# Editing a minibinder against NusA

The target is the probable transcription termination protein NusA from the TACK group, possibly a single domain of it: MTGDGIVLTENELRLMSLFSTFTGISPRDCVIDDKFDRVIFVVDEGTKLPNDKIGREAVNYMRRKVNRDVEVVEYSDDPAKLVANALGGRGILEVKIVTRGGSKMAIVSADPKEKGRVVGKQGRNAERARLLAKRYHGIDRVQIT

The starting design is a 64-residue minibinder: REEEYTYRVISPSPNPDTLRELVSILLQLLRRRHGRRNVRVRVESSRSPDGKEREFTLRFTARR

In silico complex, binder last:
Amino acid sequence: MTGDGIVLTENELRLMSLFSTFTGISPRDCVIDDKFDRVIFVVDEGTKLPNDKIGREAVNYMRRKVNRDVEVVEYSDDPAKLVANALGGRGILEVKIVTRGGSKMAIVSADPKEKGRVVGKQGRNAERARLLAKRYHGIDRVQIT
Amino acid sequence: REEEYTYRVISPSPNPDTLRELVSILLQLLRRRHGRRNVRVRVESSRSPDGKEREFTLRFTARR
């Protein structure tokens, strides 16, 4: 965990409680991203996310209750793995963490055929990765190549 | 082994009922992840620099 711990408001905390109630998964963190109108829940590494019909319906019910997108990312103490998880994991060939001028940066090598999906529509996946990498590992930029 | 978790929670309300509710929510979430008997909580409070909101530092220790 970076520095002074995770900062939460009452709203984020209540969202975490609600998510746990509907999905049965107790998240470690919640990030509200107003830019893309979504709530990002972060779960422990190794958490089994239901990808069957019942599990998807639980997440969709949460989306309706909060009236915005709901996304789930697996946490990692390894900054490179955290960035890869936050990008969706698929199509990621390598993540390198570099420091330039006192600022940390993640350089992501993506499969060329997957690059658009990795970045996401209007960069939504790249922004998710930037938010979480900054929050947990002090990484200021995420660059996808 | 013990792991320590620190959460900083910002609340516009300083009343004891709000604090109790927030602690209960976090404790429930952590106990669900680690097991009911393996989580202890310590609460510290302070005010935000502008004095308008209260920040609660919640430290949890968990065992495997």

The binder's first strand pairs with a target strand through backbone hydrogen bonds to I6 and L8. Its first helix lies across target L13 and M16 and reaches a stretch holding target S26 and R28. Salt bridges join binder E21 to target R14 and binder R33 to target D44.

Every structure and every effect on binding described here comes from computer modelling, with nothing measured. Each mutant is compared with the template, meaning the best design so far, and edits always name binder residues.

## V9N

What happens when V9, in the binder's first strand, becomes asparagine?

The edit is predicted to be damaging. V9 only grazes target L8, and the mutant cannot be placed reliably, so its contacts are unknown. Asparagine is polar and less suited to strands than valine, which may unsettle the pairing.

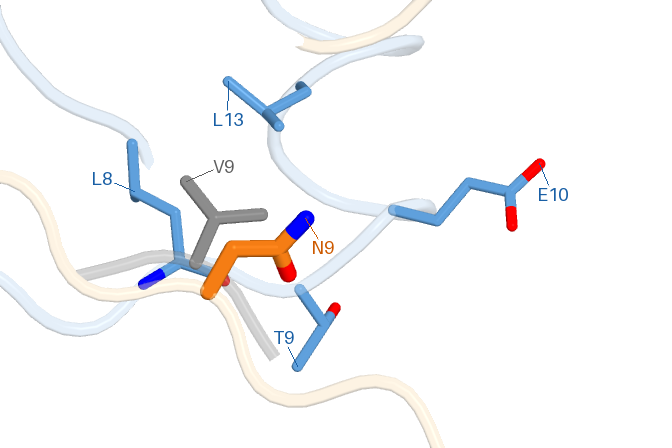
V9N near target L8, T9, E10 and L13, with the old side chain gray, the new one orange and target residues blue. Only one of the repeated predictions is pictured each time, with dashes for its possible hydrogen bonds; the discussion ignores those that don't recur across predictions.

## L29K

How does lysine fare in place of the helix residue L29?

L29K is predicted to be severely damaging. The leucine rests on target M16 and S26, and its backbone hydrogen bonds to the latter. No dependable binding arrangement emerges for the mutant. A charged group is probably costly on a patch that leucine covers with hydrocarbon.

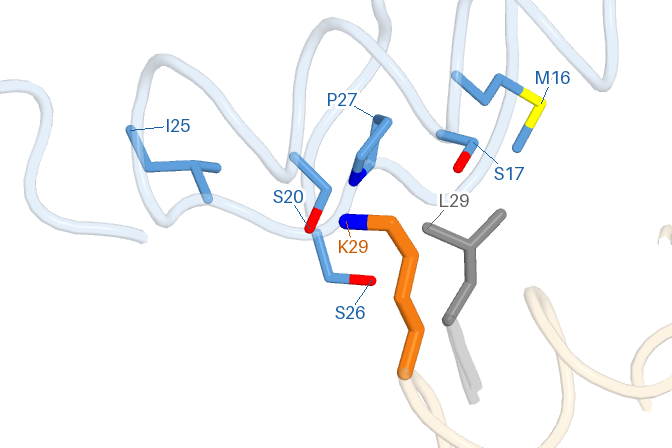
L29K, laid onto the earlier design's pose, with target M16, S17, S20 and S26.

## R33Y

What follows from exchanging R33 for tyrosine?

Heavy damage is predicted. R33 lies against target S26 and R28 and forms a salt bridge with target D44. Tyrosine would remove the repulsion from R28, but it cannot form that bridge. The mutant's placement is uncertain, so the lost charge pairing is only a likely cause.

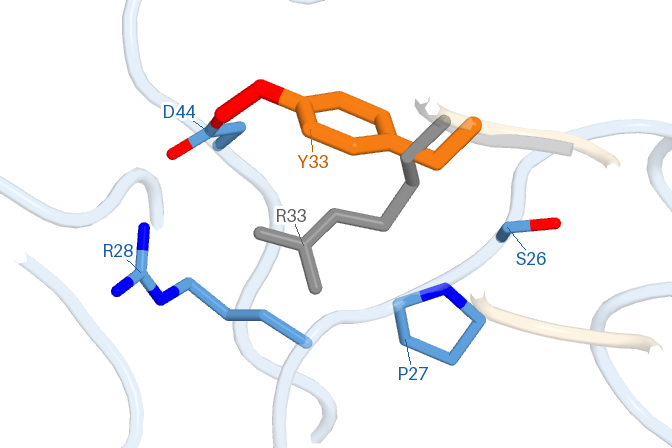
R33Y beside target S26, P27, R28 and D44.

## Y7R

What does arginine do at strand position 7?

It is predicted to be damaging. Y7 covers target I6 and L8 and hydrogen bonds to the backbone of target R28, whereas the mutant has no trustworthy modelled position. Arginine can donate hydrogen bonds too, but it plausibly makes a poor cover for two hydrophobic side chains.

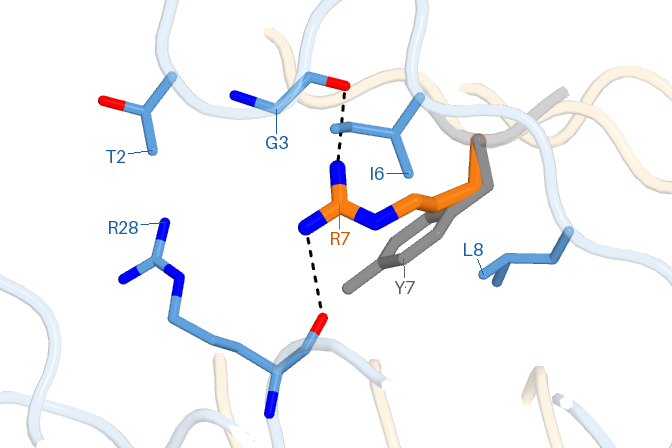
Y7R among target I6, L8 and R28.

## T6V

How does the design respond when T6 becomes valine?

T6V is predicted to be tolerated, with essentially no change. Valine keeps the backbone hydrogen bond to target I6 and the contact with target G5, though not the one with target D4. Binder S11 also lets go of target E10. The two side chains share a branched shape, and the hydroxyl appears dispensable. The template keeps threonine.

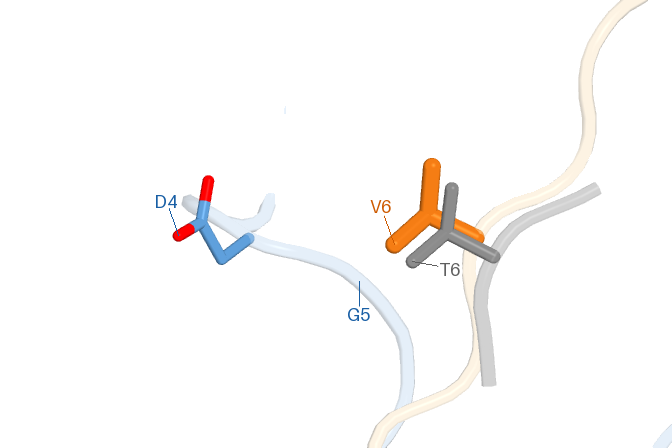
T6V next to target D4 and G5.

## R8K

What difference does lysine make in place of R8?

Hardly any: the edit is predicted to be neutral and is not kept. Lysine preserves the backbone hydrogen bonds to target I6 and L8 and the packing on target V7. Contact with target D4 disappears, as does binder S11's packing on target E10, suggesting that neither contributes much.

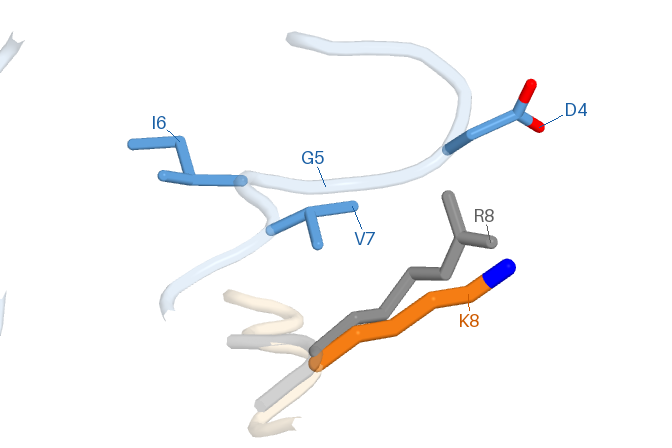
R8K alongside target D4, G5, I6 and V7.

## Y7W

And if Y7 becomes tryptophan?

This mutant is predicted to be damaging, and its position on the target is unresolved. Tryptophan is aromatic but bulkier, and it lacks the hydroxyl that can reach the backbone of target R28. Together with Y7R, this suggests that the spot over target I6 and L8 suits tyrosine's particular shape and bonding.

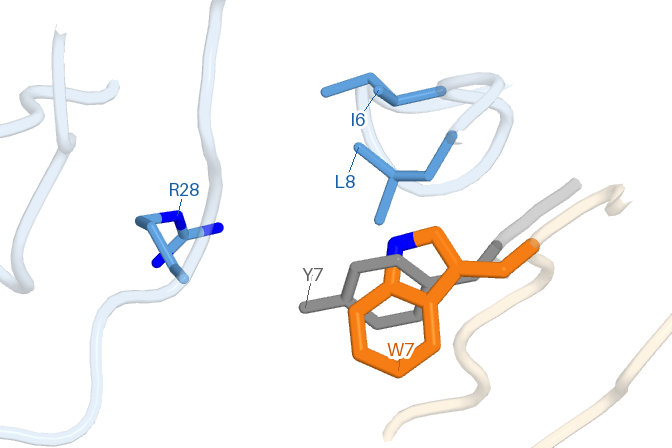
Y7W with target I6, L8 and R28.

## L22W

What comes of putting tryptophan at helix position 22?

The edit is predicted to be tolerated, without a gain. Leucine touches target E10 and L13, while tryptophan touches only L13, and binder S11 stops packing on target E10. There seems to be room for a large hydrophobic group here. L22 stays in the template.

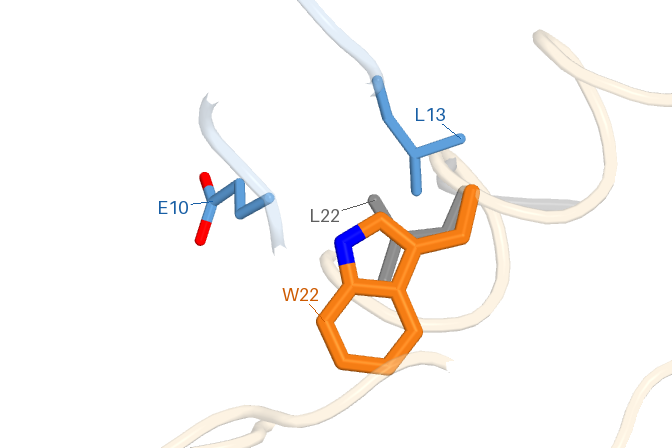
L22W near target E10 and L13.

## I25Y

One helical turn along, what does tyrosine do in place of I25?

I25Y is predicted to be strongly damaging. Isoleucine sits on target L13, and the mutant finds no convincing fit. A long, rigid ring with a polar tip may crowd the target helix where a compact side chain nestles in.

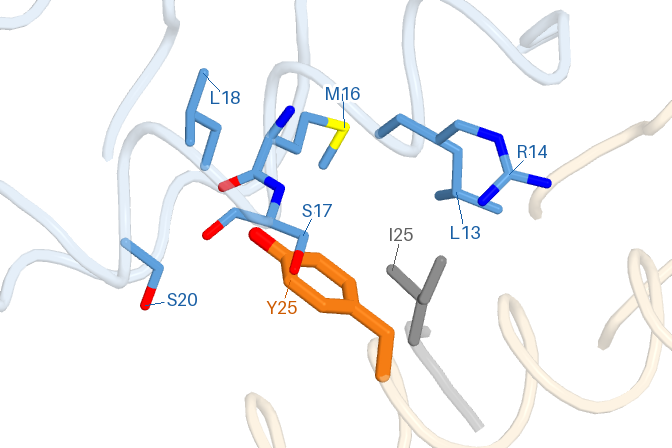
I25Y, laid onto the earlier design's pose, with target L13, R14, M16 and S17.

## P14G

What is the effect of turning the loop residue P14 into glycine?

The edit is predicted to be advantageous, and the mutant becomes the template. Neither residue makes lasting contact with the target, and binder S11 loses its hydrogen bond and packing with target E10, so the contacts do not explain the gain. A more flexible loop might let the strand and helix settle better.

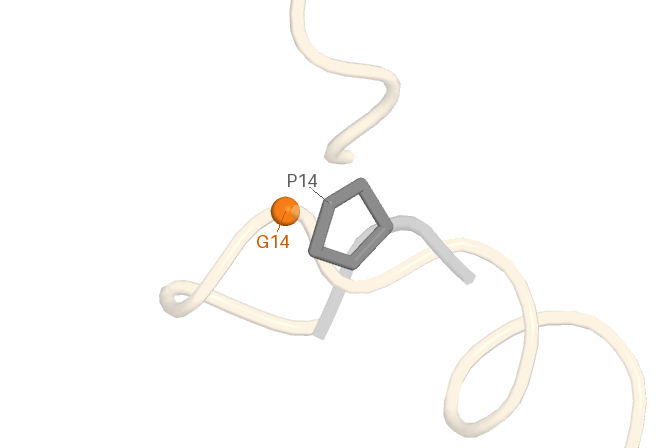
P14G, with no target residue close enough to be drawn.

## P12N

In the same loop, how does asparagine compare with P12?

The outcome is predicted to be neutral. P12 touches target E10 in the starting design, but in this template it has no consistent contact, and asparagine adds none. The template is unchanged.

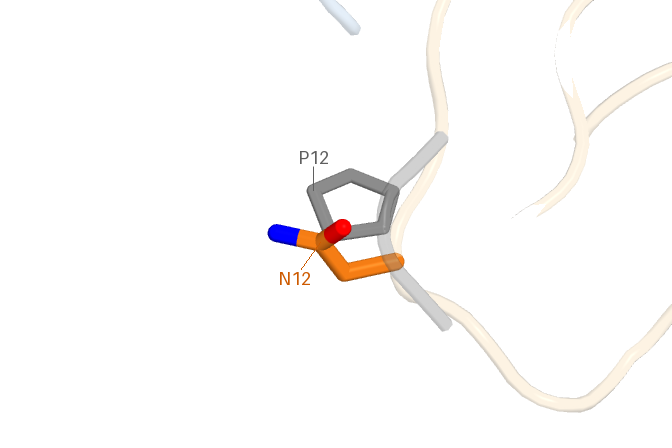
P12N, with no target residue near enough to show.

## Y5I

What happens when Y5, early in the first strand, becomes isoleucine?

Y5I is predicted to be advantageous and is carried forward with P14G. Tyrosine only brushes target R28, while isoleucine packs against it. Binder E3 gains a salt bridge with target R28, although it also nears the like-charged target D44. Binder L26 reaches target L8, and binder L29 loses its backbone hydrogen bond to target S26. The smaller, strand-favoring side chain may let this end of the binder sit closer.

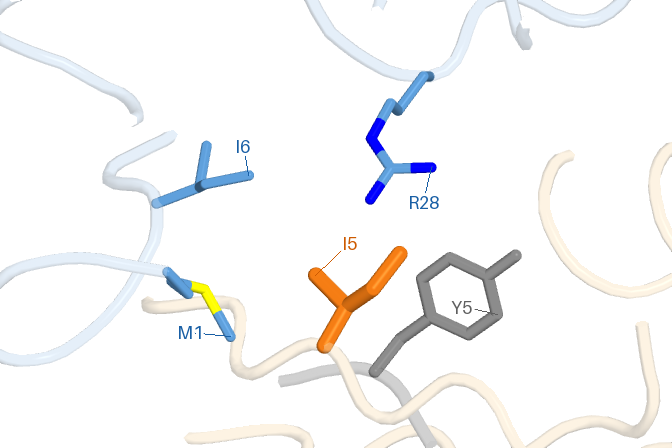
Y5I beside target M1, I6 and R28.

## F60I

How does isoleucine fare in place of F60, in the third strand?

The prediction is that it is advantageous, so it joins Y5I+P14G in the template. Neither side chain holds a contact with the target, but binder R33 gains a hydrogen bond to the backbone of target P27. The effect is presumably indirect, perhaps through repacking within the binder that shifts its helix.

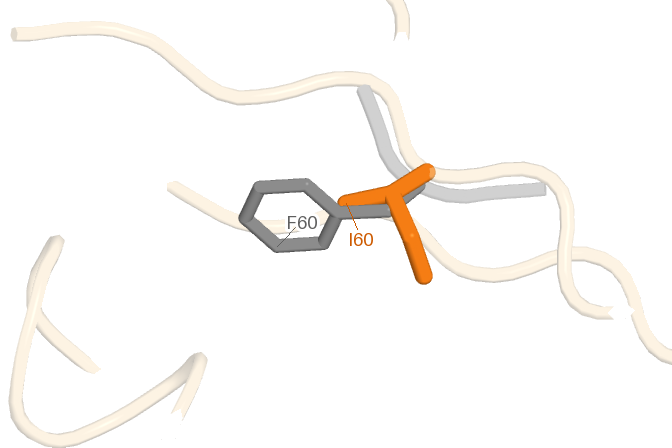
F60I, with no target residue within drawing range.

## R32K

What does lysine change at helix position 32?

R32K is predicted to be tolerated, leaving the design about level. In this template, arginine only skims target S20 and S26. Lysine hydrogen bonds to the first and packs on the second, and binder L29 regains its backbone bond to target S26. Such exposed polar contacts may do little more than replace water. The edit is not adopted.

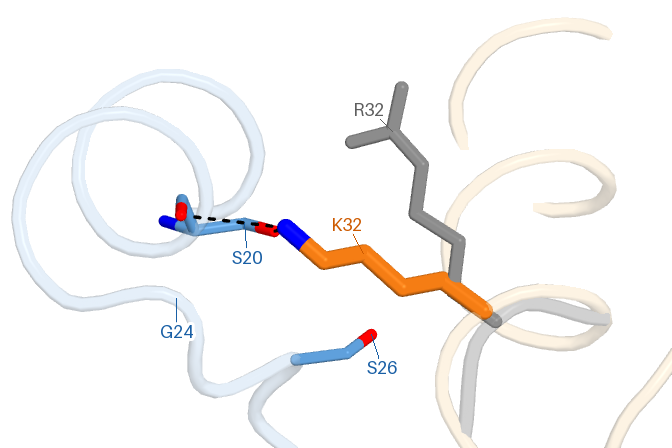
R32K near target S20, G24 and S26.

## I10V

What if I10 is trimmed to valine?

This edit is predicted to be tolerated, with no real change, and I10 stays. Valine keeps both the packing on target V7 and the backbone hydrogen bond to target L8, although binder L26 loses touch with target L8. Either branched side chain seems able to support the pairing.

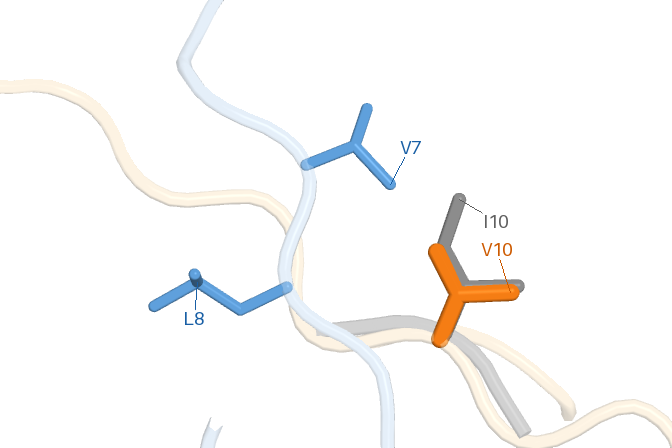
I10V against target V7 and L8.

## S46G

What results from glycine in place of S46, in the second strand?

The edit is predicted to be damaging. Neither residue has a persistent contact with the target, so the interface offers no explanation. Glycine often destabilizes strands and may loosen the sheet that presents the binding edge.

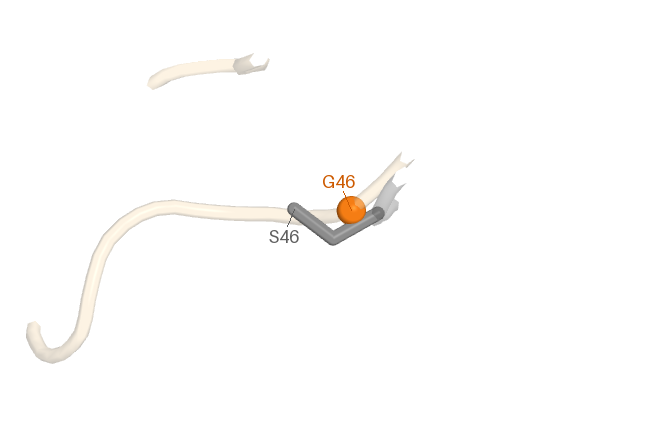
S46G, with no target residue close enough to appear.

## P12N with Y5I+P14G+F60I

How does P12N behave now that the template also carries Y5I+F60I?

Here it is predicted to be damaging. Position 12 still makes no regular contact with the target, but binder R64 comes near target R28, bringing two positive charges together. That repulsion may contribute, though its link to the loop is unclear. An edit that is neutral in one template need not be neutral in another.

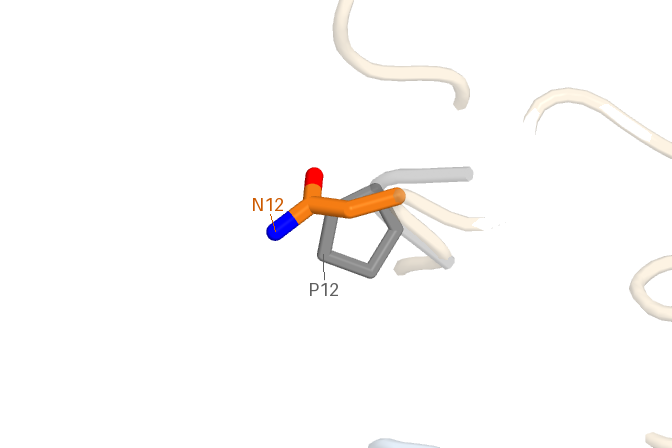
P12N on the later template, with no target residue near enough to draw.

## L22V

What does valine do in place of L22?

L22V is predicted to be highly damaging. Valine still touches target E10 and L13, but binder L26 leaves target L8 and binder R33 loses its hydrogen bond to the backbone of target P27. Since tryptophan is tolerated in the starting design, the position may need bulk. Valine is also a weaker helix former, and either shortcoming could displace the helix.

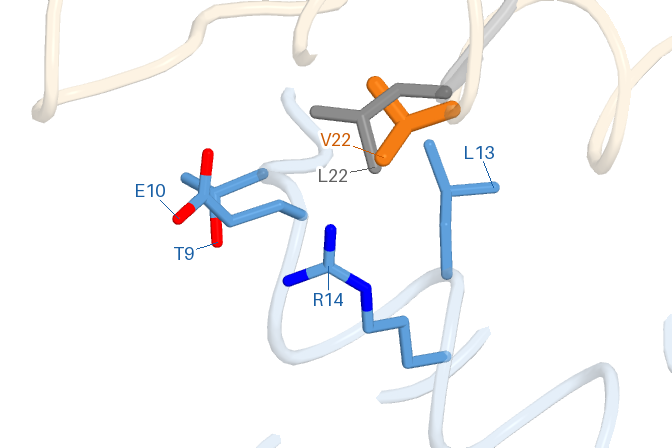
L22V with target T9, E10, L13 and R14.

## T6L

How does leucine compare with T6?

A large, damaging effect is predicted. Leucine keeps the contact with target G5 and the backbone hydrogen bond to target I6, so the contacts do not account for it. Threonine and valine, which is tolerated in the starting design, both branch next to the backbone and favor strands. Leucine branches farther out and may support the pairing less well.

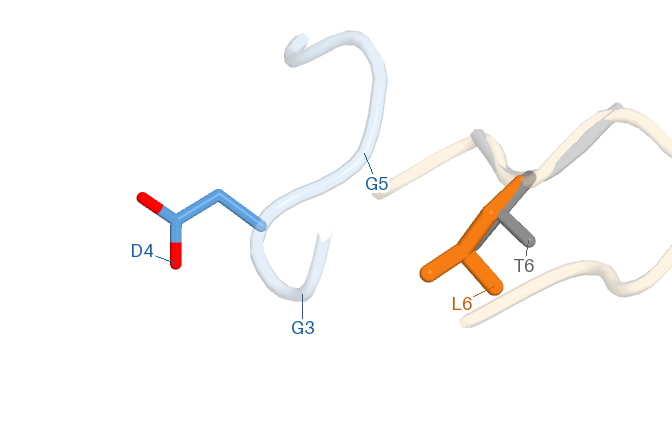
T6L next to target G3, D4 and G5.

## The final design

The best design overall is Y5I+P14G+F60I: REEEITYRVISPSGNPDTLRELVSILLQLLRRRHGRRNVRVRVESSRSPDGKEREFTLRITARR

It is predicted to bind far better than the starting design, and its interface is modelled with confidence. Of its three edited residues, only I5 steadily touches the target.

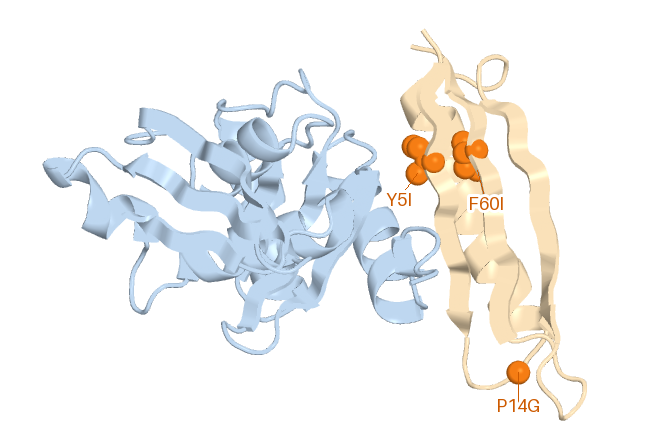
The whole final complex, with the target pale blue, the binder pale orange and the side chains that differ from the start as orange spheres.

## What this target wants from a binder

The predictions favor a binder strand that pairs with target I6 and L8 through the backbone of positions 6, 8 and 10. They prefer threonine or valine at 6, tyrosine at 7 and valine over asparagine at 9, while accepting arginine or lysine at 8 and isoleucine or valine at 10. Isoleucine at 5 packs on target R28, with binder E3 supplying an opposite charge.

On the helix, they favor a hydrophobic face over target L13 and M16: leucine or something bulkier at 22, isoleucine at 25, and leucine at 26 and 29. Charge pairs flank this face, binder R33 with target D44 and binder E21 with target R14, though edits at 21 and 26 are untested. Away from the interface, glycine at 14 and isoleucine at 60 are predicted to help.

The predictions argue against leucine at 6, arginine or tryptophan at 7, valine at 22, tyrosine at 25 or 33, lysine at 29 and glycine at 46, and, in the final design, asparagine at 12.